A nanobody against a Caldilineaceae phosphatase

The starting design was a nanobody (VHH) modelled against a phosphatase from unclassified Caldilineaceae, where it lay across a helical stretch and a neighbouring strand. The structures were predicted, and every effect described here rests on a model's assessment of the interface, with nothing measured.

Target sequence: MDIKELAAGNGTIGVTTCPGILATPGDTRSPADRLVADLQNLLDWGTTALVTLLEDVEFEILNVQDLGSTAMAVGMTWIHLPIADHTVPGEWFENLWPPYSTVLCGMLVEGKKVTIHSRSGYERNGMVAARLLIEAGLSADEALAQARTLAADILLDEVRVNWVLKGQSHA

Starting nanobody: QVQLVESGGGLVQAGDSLRLSCAASGRLSSILFMGWFRQAPGKERERVASIILSTGKTDYADSVKGRFTISRDNAKRTLYLQMNTLKPEDTAVYYCAAFDLPMRPYWGQGTQVTVSS

Residues are numbered sequentially along each chain, without an antibody scheme. The nanobody's L32 and F33 in CDR1 and I52 in CDR2 covered a helical patch formed by target P99, Y100, T102 and V103. Framework residues F37, R45, R47 and W107 met target W92, N95, L96 and P98. In CDR3, L101 and P102 lay against target strand residues T77 and W78, F99 touched target L96, and M103 reached between strand and helix.

The first round changed L to Q at position 32, and the predicted effect was negative. The leucine had rested against target Y100 and V103, whereas the glutamine variant could not be placed with confidence. A polar amide was probably a poor partner for that aromatic and aliphatic surface. The starting design remained the baseline.

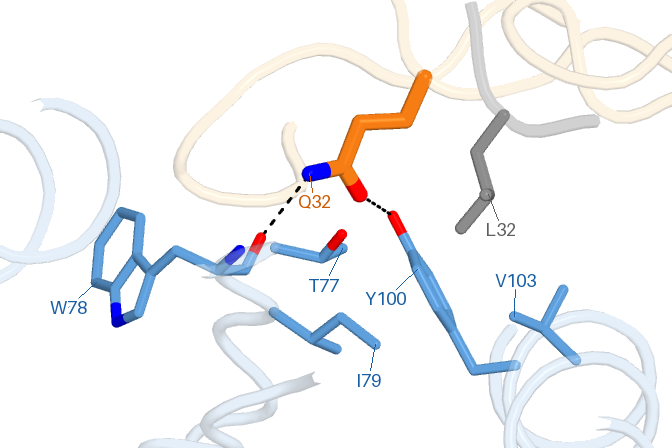
L to Q at position 32 near target T77, W78, I79, Y100 and V103, with the old side chain gray, the new one orange and target residues blue. Throughout, dashed lines are the polar contacts of just the one model drawn; some don't hold up in repeat predictions, and the text doesn't count them.

The second round combined F to A at position 33 with P to I at position 102, a pair expected to reduce affinity. The phenylalanine had covered target P99 and Y100, and the proline had touched target W78. No reliable pose emerged. Losing the aromatic ring was a plausible cause, but the two mutations could not be separated.

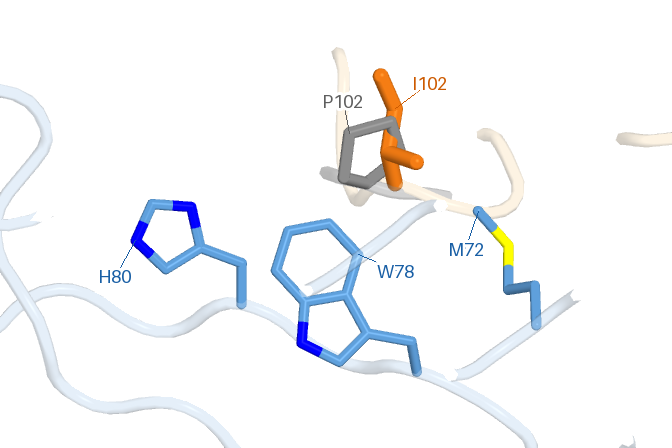
P to I at position 102, laid onto the earlier pose, with target M72, W78 and H80.

With L to R at position 32 and L to W at position 101, the third round gave a design less likely to bind, by the model. One mutation brought charge to a site facing target Y100 and V103, and the other added bulk beside target T77. Either might have interfered, though the complex was too uncertain to tell.

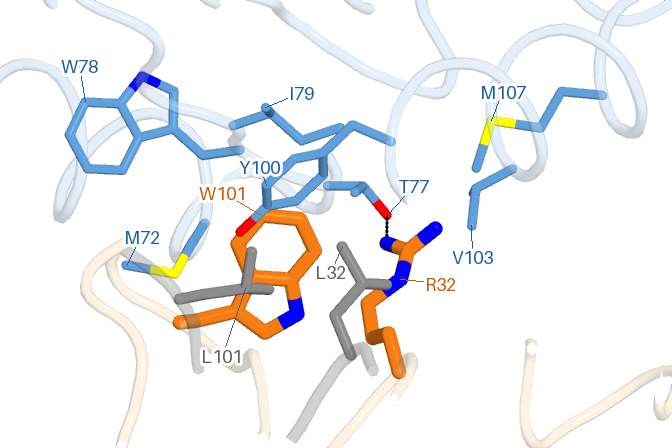
L to R at position 32 and L to W at position 101, with target residues including T77, W78, Y100 and V103.

Round four made L to V at position 32 and D to I at position 59, with a negative predicted effect. Valine kept the hydrophobic character but may have been too short to reach target Y100 and V103. The aspartate had only grazed target P98, yet without a dependable pose its replacement could not be cleared of blame.

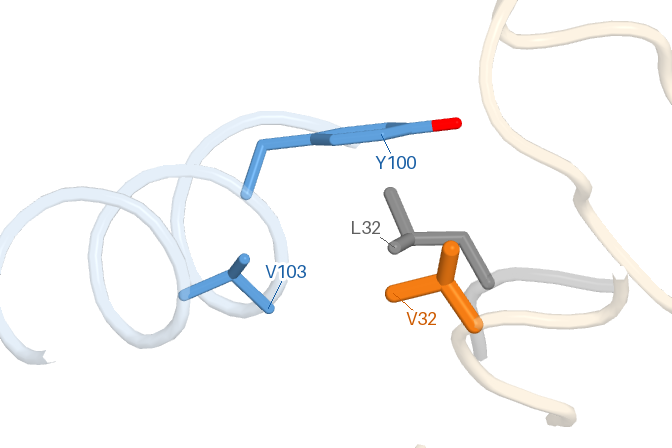
L to V at position 32, with target Y100 and V103.

In round five, F to Y at position 33 and I to L at position 52 were together expected to reduce affinity. Both original residues had leaned on target P99, and the variant found no convincing placement. An added hydroxyl and a shifted branch are small changes, which suggested a close fit at one or both sites.

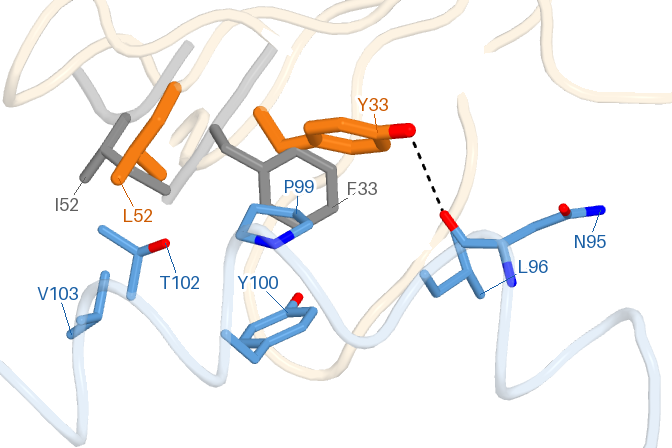
F to Y at position 33 and I to L at position 52, with target residues including P99, Y100, T102 and V103.

Round six paired L to P at position 32 with L to F at position 101, and the predicted effect was negative. The leucines had contacted the target's helix and strand respectively, and the new arrangement was unresolved. Proline might have distorted CDR1 while offering less surface to target Y100 and V103, although the phenylalanine could also have contributed.

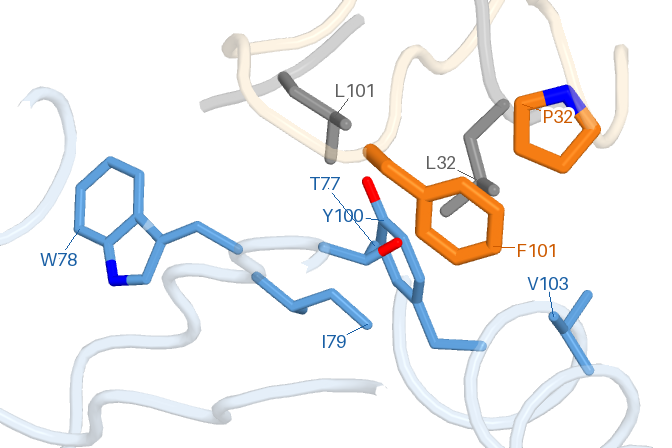
L to P at position 32 and L to F at position 101, with target T77, W78, I79, Y100 and V103.

Round seven, I to K at position 52, left the nanobody less likely to bind in the model's view. Isoleucine had fitted against target P99, T102 and V103, while the lysine variant had no trustworthy pose. That largely nonpolar patch presumably offered little compensation for burying a charge.

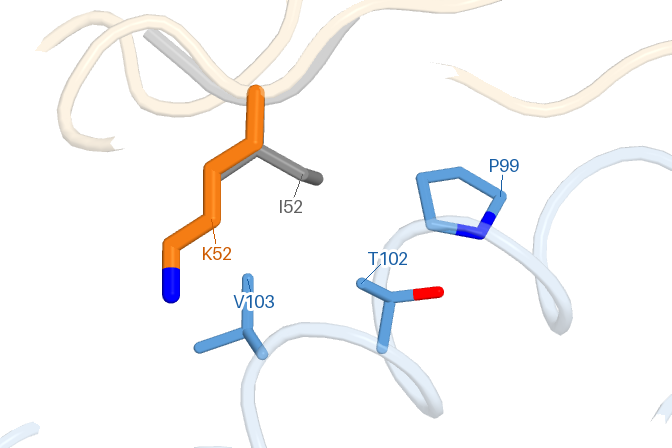
I to K at position 52, laid onto the earlier pose, with target P99, T102 and V103.

The eighth round changed F to R at position 33, which was expected to reduce affinity. The model could no longer settle on a complex. Aromatic rings stack well against proline and tyrosine, and a flexible, charged arginine probably could not reproduce that fit on target P99 and Y100. The baseline was still the starting design.

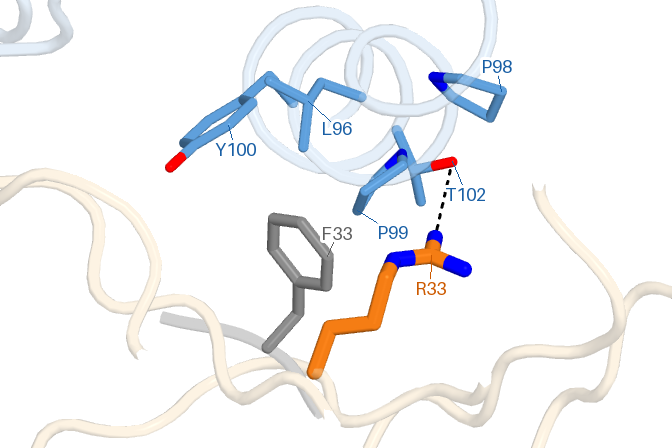
F to R at position 33, with target L96, P98, P99, Y100 and T102.

Round nine changed P to T at position 102, and the predicted effect was strongly positive. Threonine kept the contact with target W78 and added target H80. Elsewhere, nanobody F99 reached target W92, nanobody M103 gained a backbone hydrogen bond to target Y100, and nanobody E44 no longer sat near the like charge of target E91. Replacing proline frees the backbone and restores an amide hydrogen, which may have let CDR3 settle along the strand. This design became the baseline.

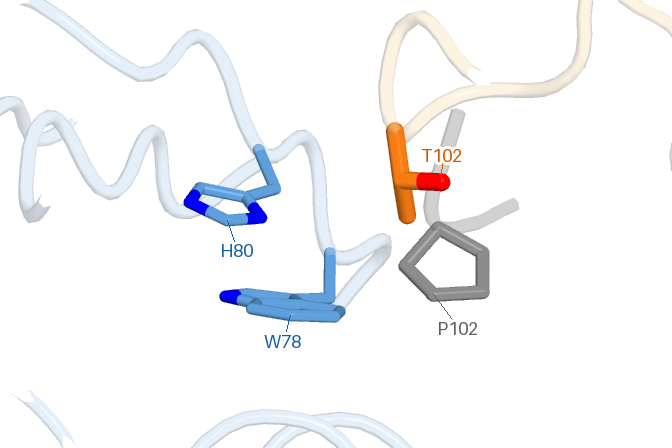
P to T at position 102, with target W78 and H80.

Round ten, T to H at position 102, was predicted to leave affinity essentially unchanged. Histidine touched the same target residues, W78 and H80, while nanobody R45 and R47 picked up contacts with target N95 and P98. That two such different side chains performed alike suggested the earlier gain owed much to removing proline. Threonine stayed in the baseline.

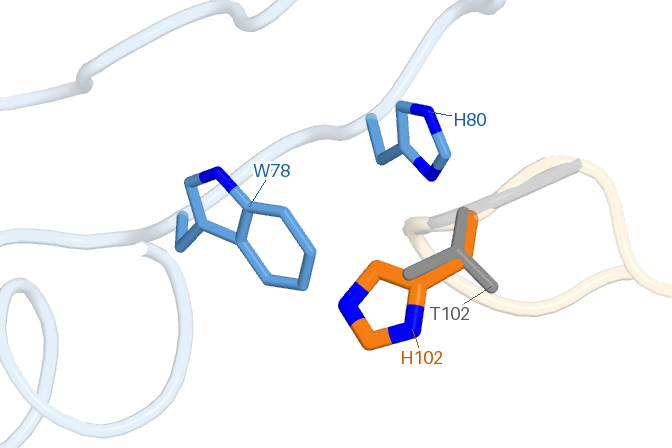
T to H at position 102, with target W78 and H80.

In round eleven, L to R at position 101 was expected to reduce affinity sharply. In the baseline, the leucine lay on target I79 and made a backbone-to-backbone hydrogen bond with target H80. Arginine kept both, reached target M72 and W78, and hydrogen bonded to the latter's backbone, while nanobody T102 gained a backbone hydrogen bond to target Y100. However, nanobody L32 lost target V103, and nanobody F37 and F99 both lost target W92. The new contacts apparently came at the cost of more valuable hydrophobic packing on the helical stretch.

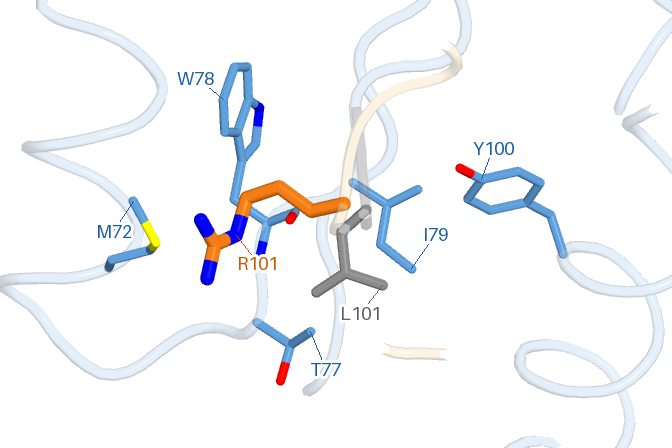
L to R at position 101, with target M72, T77, W78, I79 and Y100.

Round twelve introduced D to F at position 100, making binding less likely by the model. The aspartate's backbone had hydrogen bonded to target Y100, but the pose shifted and the phenylalanine merely brushed target T77. Some contacts appeared, including nanobody F99 with target Y100, while nanobody L32, F99 and L101 lost target Y100, W92 and I79 respectively. The ring seemed to unsettle the interface without finding a pocket of its own.

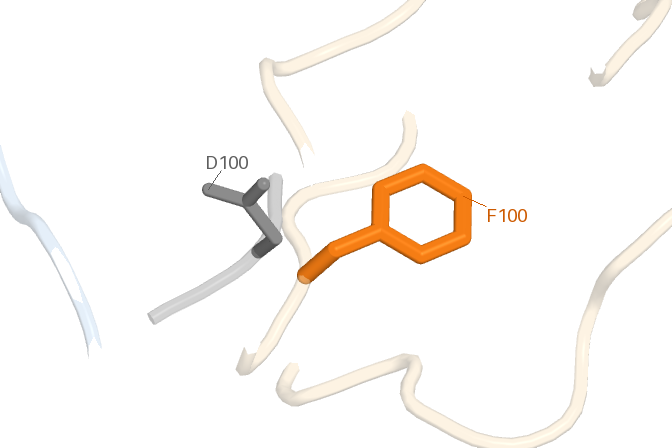
D to F at position 100, with the old binder laid onto the new pose and no target residue close enough to draw.

For round thirteen, I to G at position 52 and F to Y at position 99, the predicted effect was strongly negative. Glycine removed the side chain that had met target P99 and T102, and tyrosine added a hydroxyl to a ring that had sat against target W92 and L96. Either could have been costly, and no credible pose was available to distinguish them.

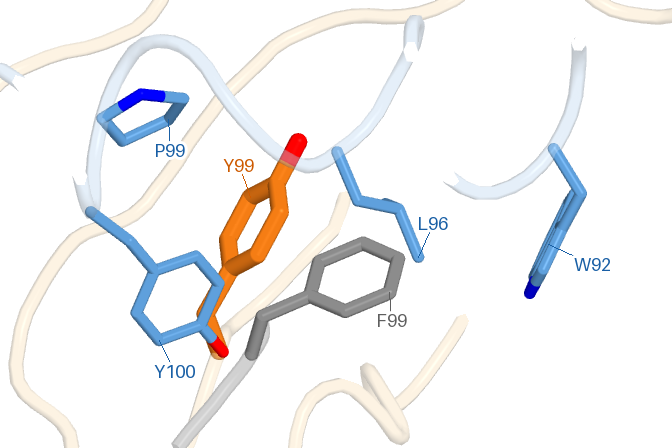
F to Y at position 99, with target W92, L96, P99 and Y100.

Round fourteen combined S to G at position 30 with G to D at position 56, and was expected to enhance affinity. Neither position made a consistent contact with the target before or after, so the contacts did not explain the gain. An indirect effect on CDR1 or CDR2 conformation was possible, but neither mutation could be credited alone. Both entered the baseline.

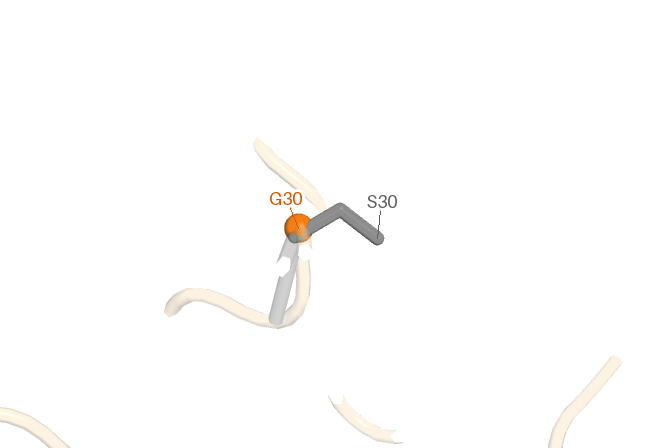
S to G at position 30, with no target residue close enough to draw.

Round fifteen made F to L at position 33 and M to A at position 103, and the model judged the result far less likely to bind. Leucine held target P99 but lost Y100. Methionine had nestled among target L81, F93, L96 and Y100, whereas alanine kept only the packing and backbone hydrogen bond with Y100. Nanobody L101 also lost its hold on target I79 and H80, and nanobody F37 lost target L96. Shrinking both side chains probably left the interface underfilled, though their shares were not separable.

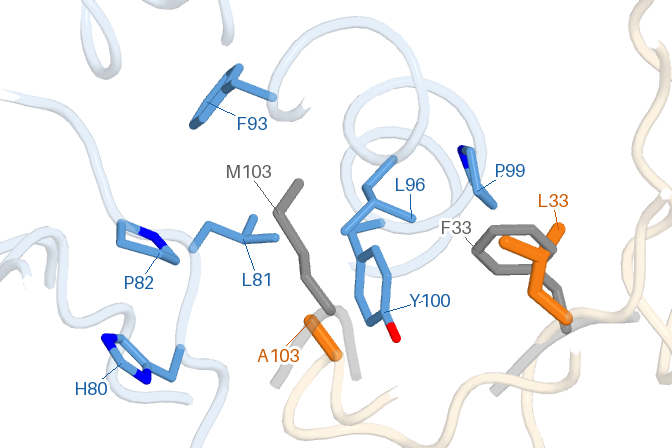
F to L at position 33 and M to A at position 103, with target residues including L81, F93, L96, P99 and Y100.

The best design came from round fourteen, carrying S to G at position 30, G to D at position 56 and P to T at position 102. Its interface was confidently modelled, and the mutations together were expected to enhance affinity greatly over the start.

Final nanobody: QVQLVESGGGLVQAGDSLRLSCAASGRLSGILFMGWFRQAPGKERERVASIILSTDKTDYADSVKGRFTISRDNAKRTLYLQMNTLKPEDTAVYYCAAFDLTMRPYWGQGTQVTVSS

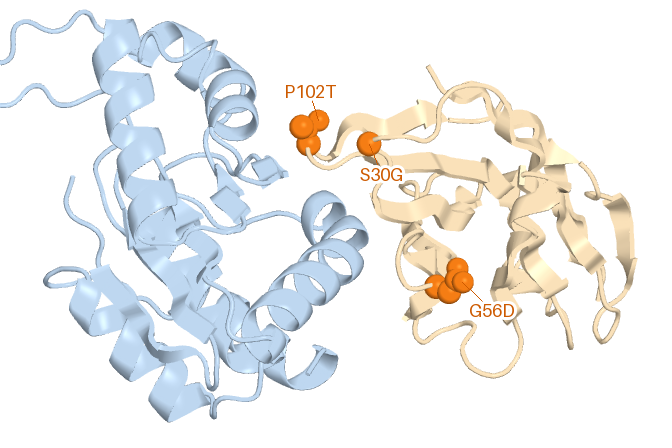
The final complex, with the target pale blue, the nanobody pale orange and side chains that differ from the start as orange spheres.

The predictions favored a binder that covered the target's helical stretch with well-fitted hydrophobic side chains while pairing its CDR3 backbone with the strand at target H80. On the nanobody, that meant leucine at 32, phenylalanine at 33 and isoleucine at 52 over the patch from target P99 to V103, aromatics at 37, 99 and 107 around target W92, and a long nonpolar residue such as methionine at 103. In the rest of CDR3, they favored aspartate over phenylalanine at 100, leucine at 101, and threonine or histidine over proline at 102. Glycine at 30 and aspartate at 56 were favored as a pair, without steady target contact. They argued against putting polar or charged side chains at 32, 33 or 52, shrinking the hydrophobic anchors, and adding strand contacts at the expense of packing on target W92 and V103.